A phenylalanine sits beside a proline in a loop of the target, a lipocalin-like protein from Nocardiaceae, with acidic residues and arginines nearby. The binder facing this site is a 120-residue nanobody.

Target sequence: MSEPSSIIGTWFHSYEEDTDTARVYRPRGFPFPRSRGRPGFEFRQDGTYVEYDGGPDDRGRARVGQWQDLGDGRVRTVLPEADPTPHVRTVLSVDDEVLTLDGP

Starting nanobody: QVQLVESGGGLVQAGGSLRLSCAASGFISRIPMMAWYRQAPGKQRELVAAIFSTGTTSYADFVKGRFTISRGNAKNTVYLQMNSLSVEDTAVYYCATPRRISRGEYKWYWGQGTQVTVSS

Computed backbone of the complex, before any changes:
């Protein structure tokens, strides 16, 4: 049995794996079959949140903000310079290969 | 290590069909997907289709519904059913899989390739 997994790390959108109710993300370095246009985000242990907008050739811009664990699988993120409104997402599942969040 | 063995290639007339098979063996844990790539002479290797460990699939745009990737009963076998073949599909087809070796690091394994030749 492996240790419980954490959302700490960098995740990129695996839109091929999305369902009607869930968004699927894979870790940095995942060899996506189609690599272009993949937005992503990073949760750092110090509370830093980074959002990557998935620009052309995987050279998207990064926006920096903060995140907070709210408990019960919920996380709050804020990008104060881009959009100061906090957002709450529910972590549906996470392991060392895949992160699934609520949505669309 | 992972070994990949392709089969099912050959010569076929345009409009025809072929089914490629790929069997994986060896140290196969932590494989997030299996994929088919192809390479025609003078061209770069390109993705054809992939099937993720979650069961979902991805296809290159040129496939246009003509090909289907699926898993076999053996779980370590994938198939590529290719229908409505045209001369532009002539290439060596490779089975490939990345295996996770540590967080964020993957090593790619490739088969020897199987030749598909479509005559007009």
């Amino acid at each position: 049995m492996s240790e419980p997994s954490s959302i700490i790390g960098t995740w990129f959108h695996s839109y091929e794996e999305d369902t009607d109710t869930a968004r699927v993300y894979r870790p940095r370095g995942f060899p996506f079959p189609r690599s272009r246009g993949r937005p992503g985000f990073e949760f750092r242990q110090d509370g830093t949140y980074v959002e990557y907008d998935g620009g052309p050739d995987d050279r998207g811009r990064a926006r920096v903000g903060q995140w907070q664990d709210l408990g019960d699988g919920r996380v709050r993120t804020v990008l104060p310079e881009a959009d100061p409104t906090p957002h709450v997402r529910t972590v549906l599942s996470v392991d060392d290969e895949v992160l699934t969040l609520d949505g669309p | 290590q992972v070994q990949l063995v392709e089969s099912g290639g050959g010569l076929v007339q345009a409009g025809g069909s072929l089914r490629l098979s790929c069997a994986a063996s060896g140290f196969i844990s932590r494989i997030p997907m299996m994929a088919w790539y192809r390479q025609a002479p003078g061209k770069q290797r390109e993705l054809v289709a992939a099937i993720f460990s979650t069961g979902t699939t991805s296809y290159a745009d040129f496939v246009k519904g003509r090909f289907t990737i699926s898993r076999g009963n053996a779980k370590n076998t994938v198939y590529l059913q290719m229908n409505s073949l045209s001369v532009e599909d002539t290439a060596v087809y490779y089975c490939a899989t990345p295996r996770r070796i540590s967080r964020g690091e993957y090593k790619w394994y490739w088969g020897q390739g199987t030749q598909v030749t479509v005559s007009s």

Every structure and binding outcome here is predicted by computation, and none is measured. Residues are numbered sequentially along each chain, not by an antibody scheme.

At the start, all three of the nanobody's binding loops (CDR1 to CDR3) touch the target's Gly29–Pro33 stretch. CDR2 also meets target Glu16 and Glu17, while binder Arg30 and Arg100 pair with target Asp96. Each mutant is made from the best design so far and compared with it.

## Mutant 1

Problem: Describe the predicted binding consequence of Ser58→Asp + Arg100→Pro + Trp108→Asp.

Solution: Negligible. Binder Asp58 gains a salt bridge to target Arg34, but Pro100 cannot keep the one to target Asp96, and Asp108 only grazes target Pro31, where tryptophan rested. Gains and losses may cancel. The starting design stays.

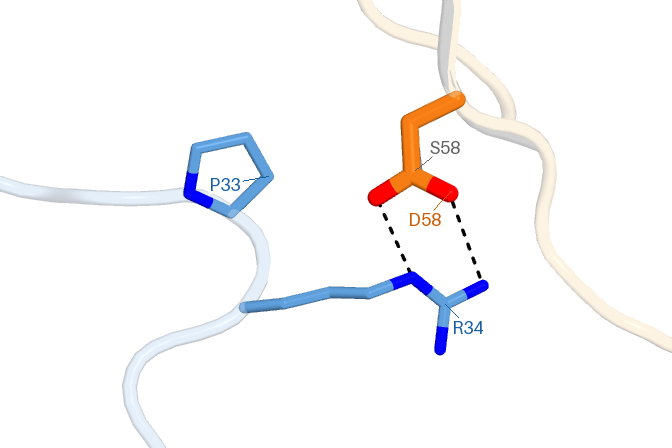
Ser58→Asp near target Pro33 and Arg34, with the old side chain gray, the new one orange and target residues blue. These views use one predicted model apiece and draw its polar contacts as dashes; the description keeps to bonds found in a majority of the models.

## Mutant 2

Problem: Does Phe52→Asn sacrifice predicted binding strength?

Solution: Yes, a great deal. In CDR2, Phe52 lies against target Glu16, Glu17, Phe30 and Pro33, spanning a helix and the central loop. With asparagine, no reliable complex is modelled, suggesting that a small polar group cannot replace the ring. Phe52 stays.

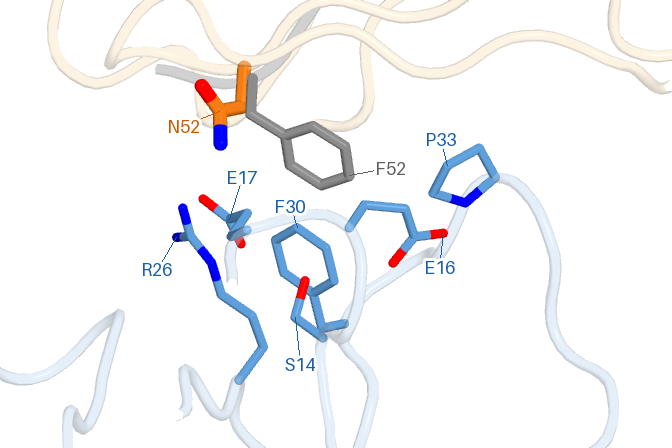
Phe52→Asn overlaid on the earlier pose, among target Glu16, Glu17, Phe30 and Pro33.

## Mutant 3

Problem: Summarise the expected binding consequence of Thr56→Ile + Pro98→Asp + Tyr106→Val.

Solution: Greatly reduced predicted binding, so the mutant is dropped. Binder Thr56 normally touches target Glu17, while CDR3's Pro98 and Tyr106 meet target Pro31. The mutant cannot be placed with confidence. Adding charge and removing a ring at this nonpolar patch could both hurt, but their effects are not separated.

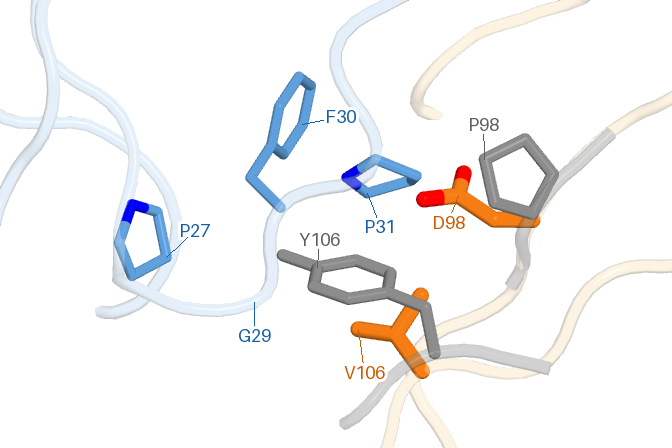
Pro98→Asp + Tyr106→Val overlaid on the earlier pose, beside target Gly29, Phe30 and Pro31.

## Mutant 4

Problem: Indicate whether Arg30→Ile + Thr54→Met + Thr56→Asn + Trp108→Phe raises, lowers or preserves modelled binding.

Solution: It roughly preserves it. The binder loses Arg30's salt bridge to target Asp96 and Thr54's hydrogen bond to target Glu17. Perhaps in compensation, Asn56 hydrogen-bonds to the backbone of target Glu16. Phe108 still covers target Pro31. The starting design remains.

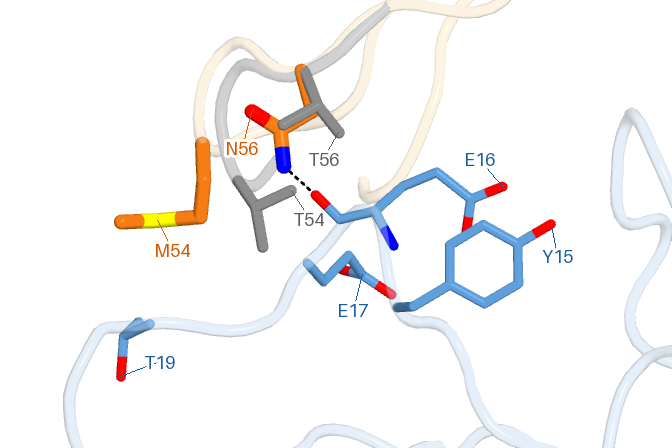
Thr54→Met + Thr56→Asn near target Glu16, Glu17 and Thr19.

## Mutant 5

Problem: Is Ser53→Arg predicted to weaken or strengthen binding?

Solution: To strengthen it. In CDR2, Ser53 scarcely reaches target Arg26, whereas the longer arginine lies along target Glu17 and forms a salt bridge with it. That pairing apparently outweighs the nearby positive charge of target Arg26. Binder Arg30 also switches from target Asp96 to Asp95. This becomes the best design so far.

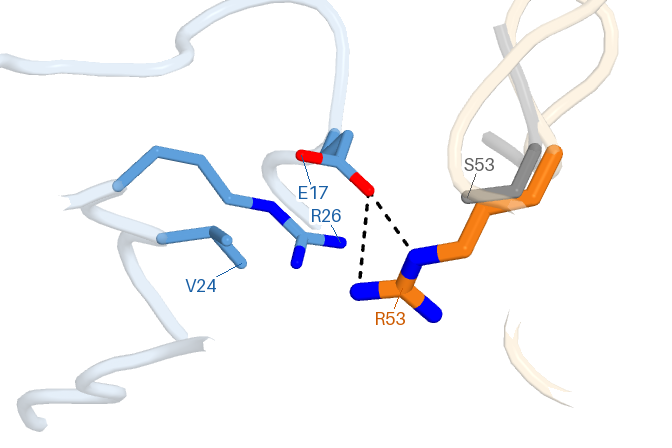
Ser53→Arg with target Glu17, Val24 and Arg26.

## Mutant 6

Problem: Is predicted binding lost with Arg100→Lys?

Solution: No, it is about the same. Lysine in CDR3 keeps arginine's contact with target Asp96 and Glu97, including the Asp96 salt bridge, though not the hydrogen bond to that residue's backbone. Either positive side chain seems to suit this acidic edge. Arg100 is retained.

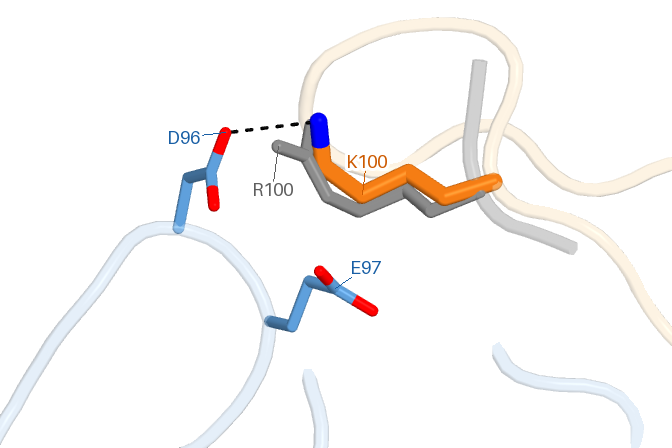
Arg100→Lys beside target Asp96 and Glu97.

## Mutant 7

Problem: Describe briefly the computed binding consequence of Pro32→Asp.

Solution: Steep decline. In CDR1, Pro32 rests on target Phe30. Aspartate trades that contact for a salt bridge to target Arg26, but sits near negatively charged target Glu97, and binder Arg53 lets go of target Glu17. Lost packing and repulsion probably cost more than the new pair returns. Pro32 stays.

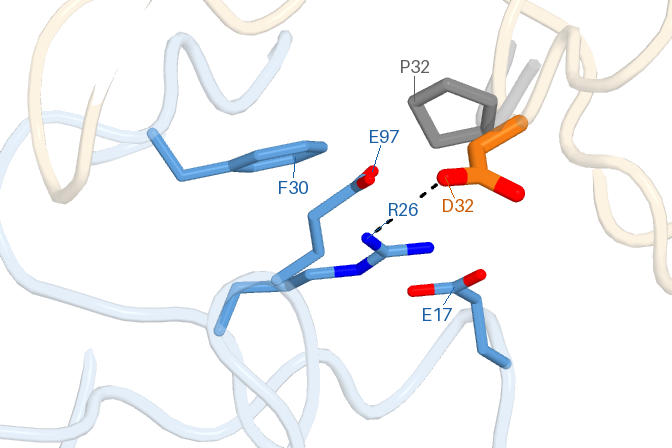
Pro32→Asp among target Glu17, Arg26, Phe30 and Glu97.

## Mutant 8

Problem: Does Met33→Tyr + Thr56→Gly + Trp108→Tyr sacrifice modelled binding strength?

Solution: No, predicted strength improves. Binder Met33 touches target Pro31 and Pro33; the tyrosine replacing it lies against target Phe30 and Pro33. Both new tyrosines hydrogen-bond to the backbone of target Pro31. Combining ring contact with hydrogen bonds may be what helps, since Gly56 gives up threonine's bond to target Glu16 and binder Arg53 loses its salt bridge. All three mutations are carried forward.

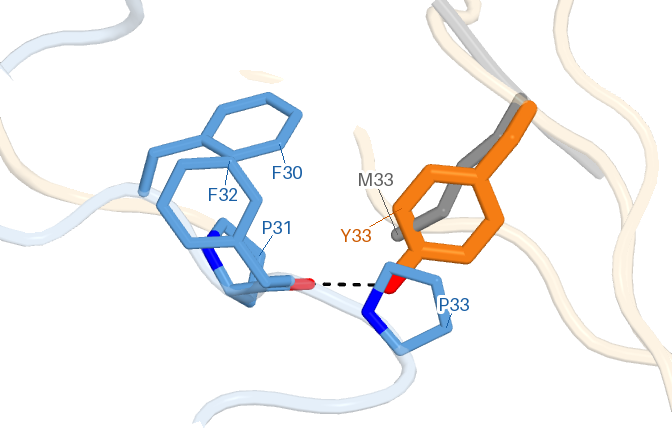
Met33→Tyr against target Phe30, Pro31, Phe32 and Pro33.

## Mutant 9

Problem: Summarise the predicted binding consequence of Tyr33→Lys.

Solution: Sharply reduced binding in the model. Lysine keeps the hydrogen bond to target Pro31 and leans on that residue, but loses tyrosine's contact with target Phe30 and Pro33. The hydrogen bond alone therefore seems insufficient without broad nonpolar coverage. Tyr33 stays.

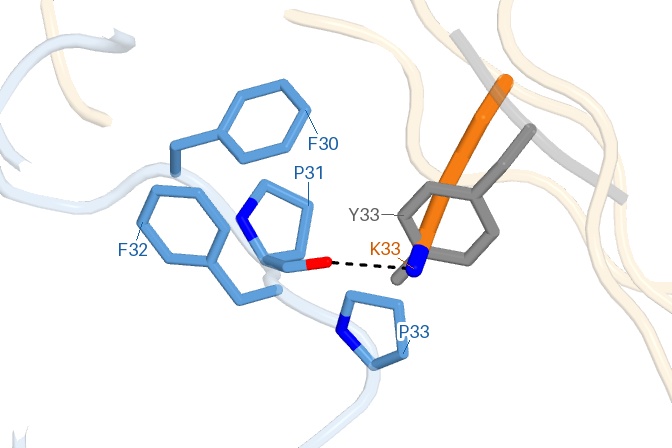
Tyr33→Lys beside target Phe30, Pro31 and Pro33.

## Mutant 10

Problem: Indicate whether Arg30→Lys + Pro32→Trp + Gly56→Thr + Tyr106→Trp raises, lowers or preserves expected binding.

Solution: It lowers it greatly. Lys30 drops arginine's salt bridge to target Glu97, while Thr56 regains its bond to target Glu16. Both tryptophans touch target Phe30, but binder Tyr33 no longer does. The bulky rings may crowd that spot, though the contacts do not clearly explain so large a fall. Nothing is kept.

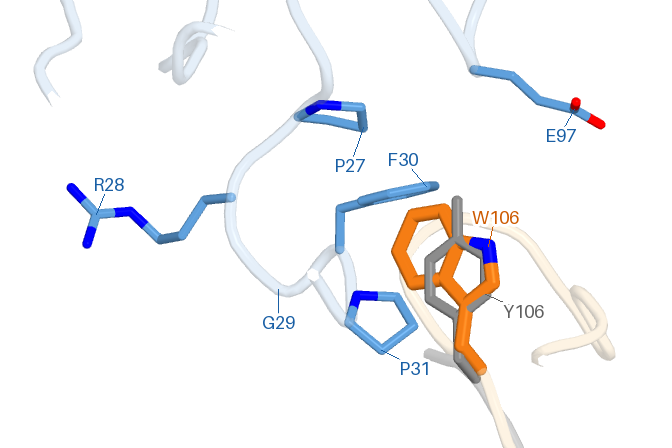
Tyr106→Trp near target Pro27, Gly29, Phe30 and Pro31.

## Mutant 11

Problem: Does Tyr33→Ser + Arg103→Gly + Tyr106→Val weaken or strengthen predicted binding?

Solution: It weakens it severely, and no dependable complex emerges. The two binder tyrosines together cover target Gly29, Phe30, Pro31 and Pro33, whereas Arg103 only brushes target Asp96. Losing the rings is the likelier cause, though it is not isolated. The mutant is set aside.

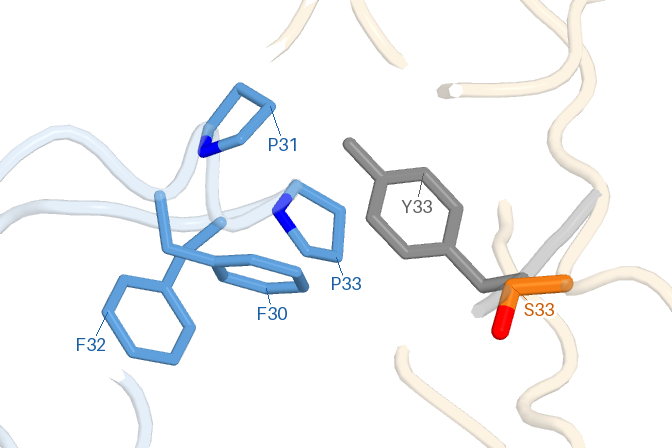
Tyr33→Ser overlaid on the earlier pose, by target Phe30, Pro31 and Pro33.

## Mutant 12

Problem: Is modelled binding lost with Tyr33→Thr + Gly104→Ala + Tyr108→Thr?

Solution: Yes, it declines steeply, leaving the binder's placement uncertain. Threonines retain a hydroxyl but are probably too short to reproduce the tyrosines' packing and hydrogen bonds around target Pro31. Binder Gly104 only skims target Arg28 and Gly29, and alanine's effect is unknown. None is carried forward.

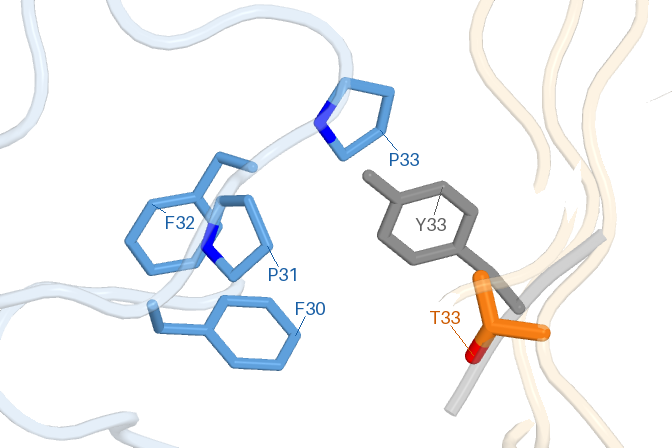
Tyr33→Thr overlaid on the earlier pose, by target Phe30, Pro31 and Pro33.

## Mutant 13

Problem: Describe briefly the predicted binding consequence of Tyr33→Met + Phe52→Tyr + Gly56→Arg + Gly104→Asn.

Solution: Large decline. Binder Met33 still meets target Pro33, but loses target Phe30 and the bond to target Pro31. Tyr52 keeps phenylalanine's partners, Arg56 reaches target Glu17 and Asp18, and Asn104 remains peripheral. The loss at binder position 33 is a plausible contributor, as is Arg30's broken salt bridge to target Glu97. The mutant is dropped.

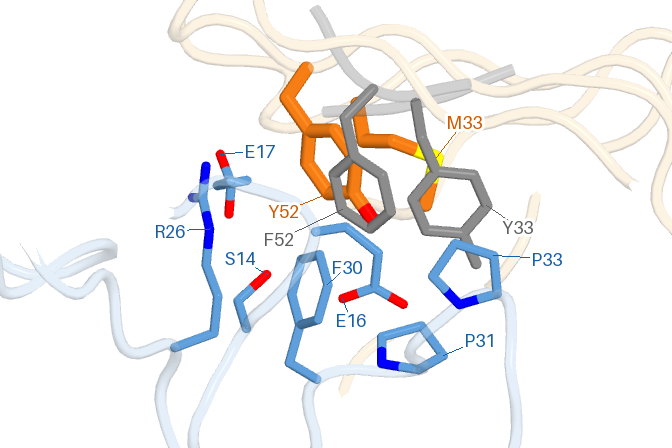
Tyr33→Met + Phe52→Tyr among target Glu16, Glu17, Phe30, Pro31 and Pro33.

## Mutant 14

Problem: Does Ala50→Leu + Phe52→His + Arg100→Lys + Tyr108→Ile sacrifice computed binding strength?

Solution: Yes, heavily, with no trustworthy bound arrangement. Lys100 alone is tolerated in mutant 6, which points to the other mutations. Leucine may overfill alanine's space against target Pro33, histidine is more polar than phenylalanine, and isoleucine lacks tyrosine's ring and hydroxyl for target Pro31. None is kept.

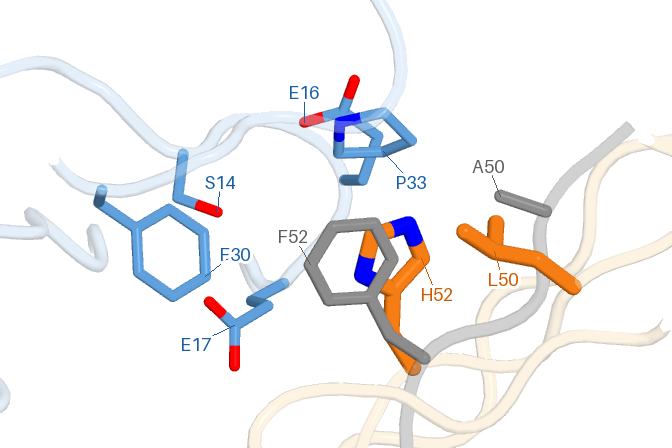
Ala50→Leu + Phe52→His near target Glu16, Glu17, Phe30 and Pro33.

## Mutant 15

Problem: Summarise the expected binding consequence of Gly56→Thr + Gly104→Asp + Lys107→Gly + Tyr108→Phe.

Solution: Enhanced predicted binding. Binder Thr56 and Thr54 both gain hydrogen bonds to the backbone of target Glu16. In CDR3, Asp104 settles against target Arg28, a plausible charge match although no salt bridge is modelled. Gly107 makes only glancing contact with target Pro31, and Phe108 still covers that proline without tyrosine's hydrogen bond. The credit cannot be divided, and all four enter the best design so far.

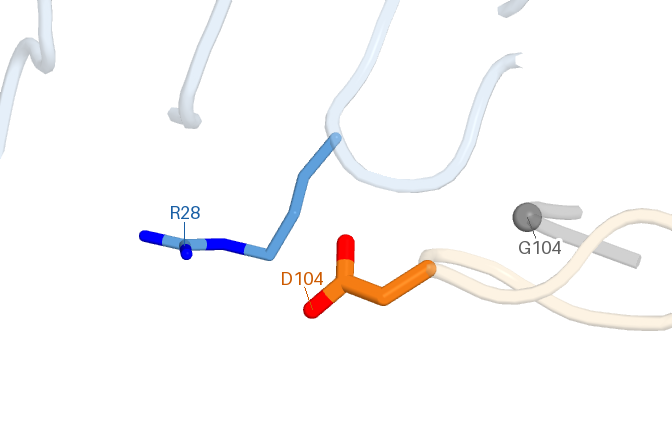
Gly104→Asp beside target Arg28.

## Mutant 16

Problem: Indicate whether Pro32→Arg + Phe52→His + Arg100→Val raises, lowers or preserves predicted binding.

Solution: It lowers it drastically, and no convincing complex is found. Binder Pro32 lies against target Arg26 and Phe30, so arginine there may bring both crowding and repulsion. His52 puts a more polar ring by target Pro33, and Val100 removes the arginine that bonds to the backbone of target Asp96. Any could contribute, and all are discarded.

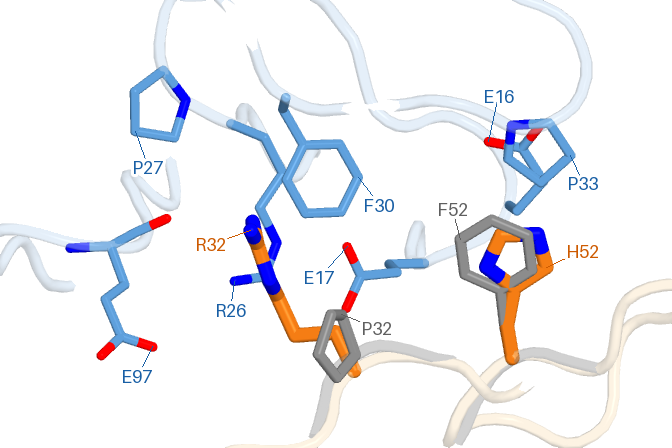
Pro32→Arg + Phe52→His overlaid on the earlier pose, near target Glu17, Arg26, Phe30 and Pro33.

## Mutant 17

Problem: Does Phe52→Tyr + Thr56→Lys + Ser58→Asp weaken or strengthen modelled binding?

Solution: Neither; it is roughly steady. Tyr52 holds target Glu16 and Pro33 but not Glu17, and Lys56 touches target Glu16 without threonine's hydrogen bond. Asp58 meets target Arg34 while approaching target Glu16, so attraction and repulsion may balance. The best design so far is unchanged.

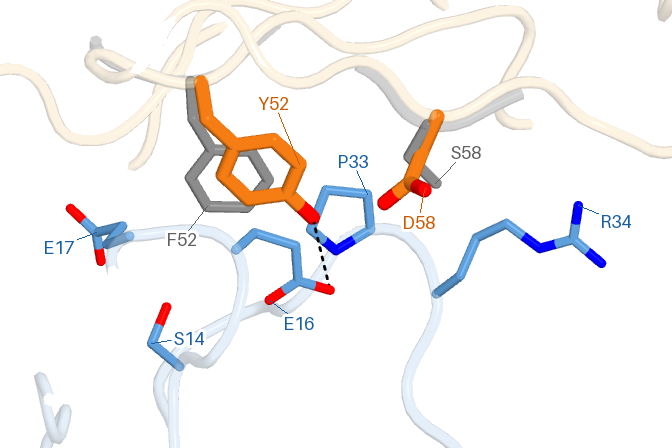
Phe52→Tyr + Ser58→Asp near target Glu16, Glu17, Pro33 and Arg34.

## What the predictions favor

The best design overall is mutant 15, predicted to bind far better than the start. It differs from the start by Met33→Tyr + Ser53→Arg + Gly104→Asp + Lys107→Gly + Trp108→Phe.

Final nanobody: QVQLVESGGGLVQAGGSLRLSCAASGFISRIPYMAWYRQAPGKQRELVAAIFRTGTTSYADFVKGRFTISRGNAKNTVYLQMNSLSVEDTAVYYCATPRRISRDEYGFYWGQGTQVTVSS

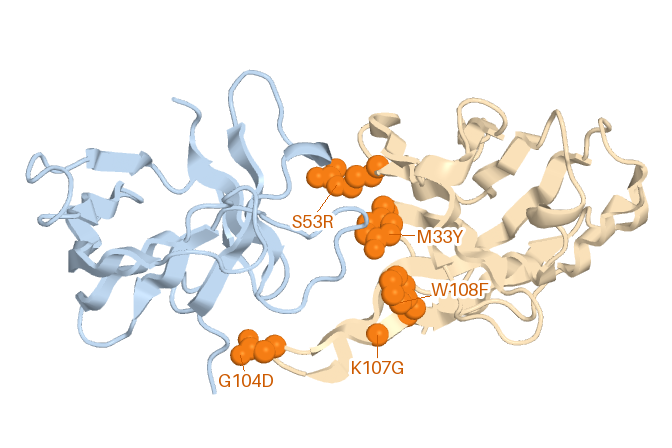
The final complex, with the target pale blue, the binder pale orange and side chains that differ from the start as orange spheres.

Above all, the predictions favor rings around target Phe30, Pro31 and Pro33. On the binder, that means tyrosine at 33 and 106, phenylalanine or tyrosine at 52, and proline at 32 and 98. Each successive best design also has an aromatic residue at 108, although mutant 1 holds level without one.

Around this core, they favor polar partners: binder Arg53 for target Glu17, Thr54 and Thr56 for the backbone of target Glu16, and possibly Asp104 for target Arg28. Binder positions 30, 54, 56, 58 and 100 can all vary in some combinations at little predicted cost.

The clearest things to avoid in the binder, each tested alone, are aspartate at 32, lysine at 33 and asparagine at 52. Combined mutations also caution against bulk at 32 or 50, histidine at 52, and small side chains at 33 or 106. In these models, a salt bridge or hydrogen bond does not make up for lost packing at binder positions 32 and 33.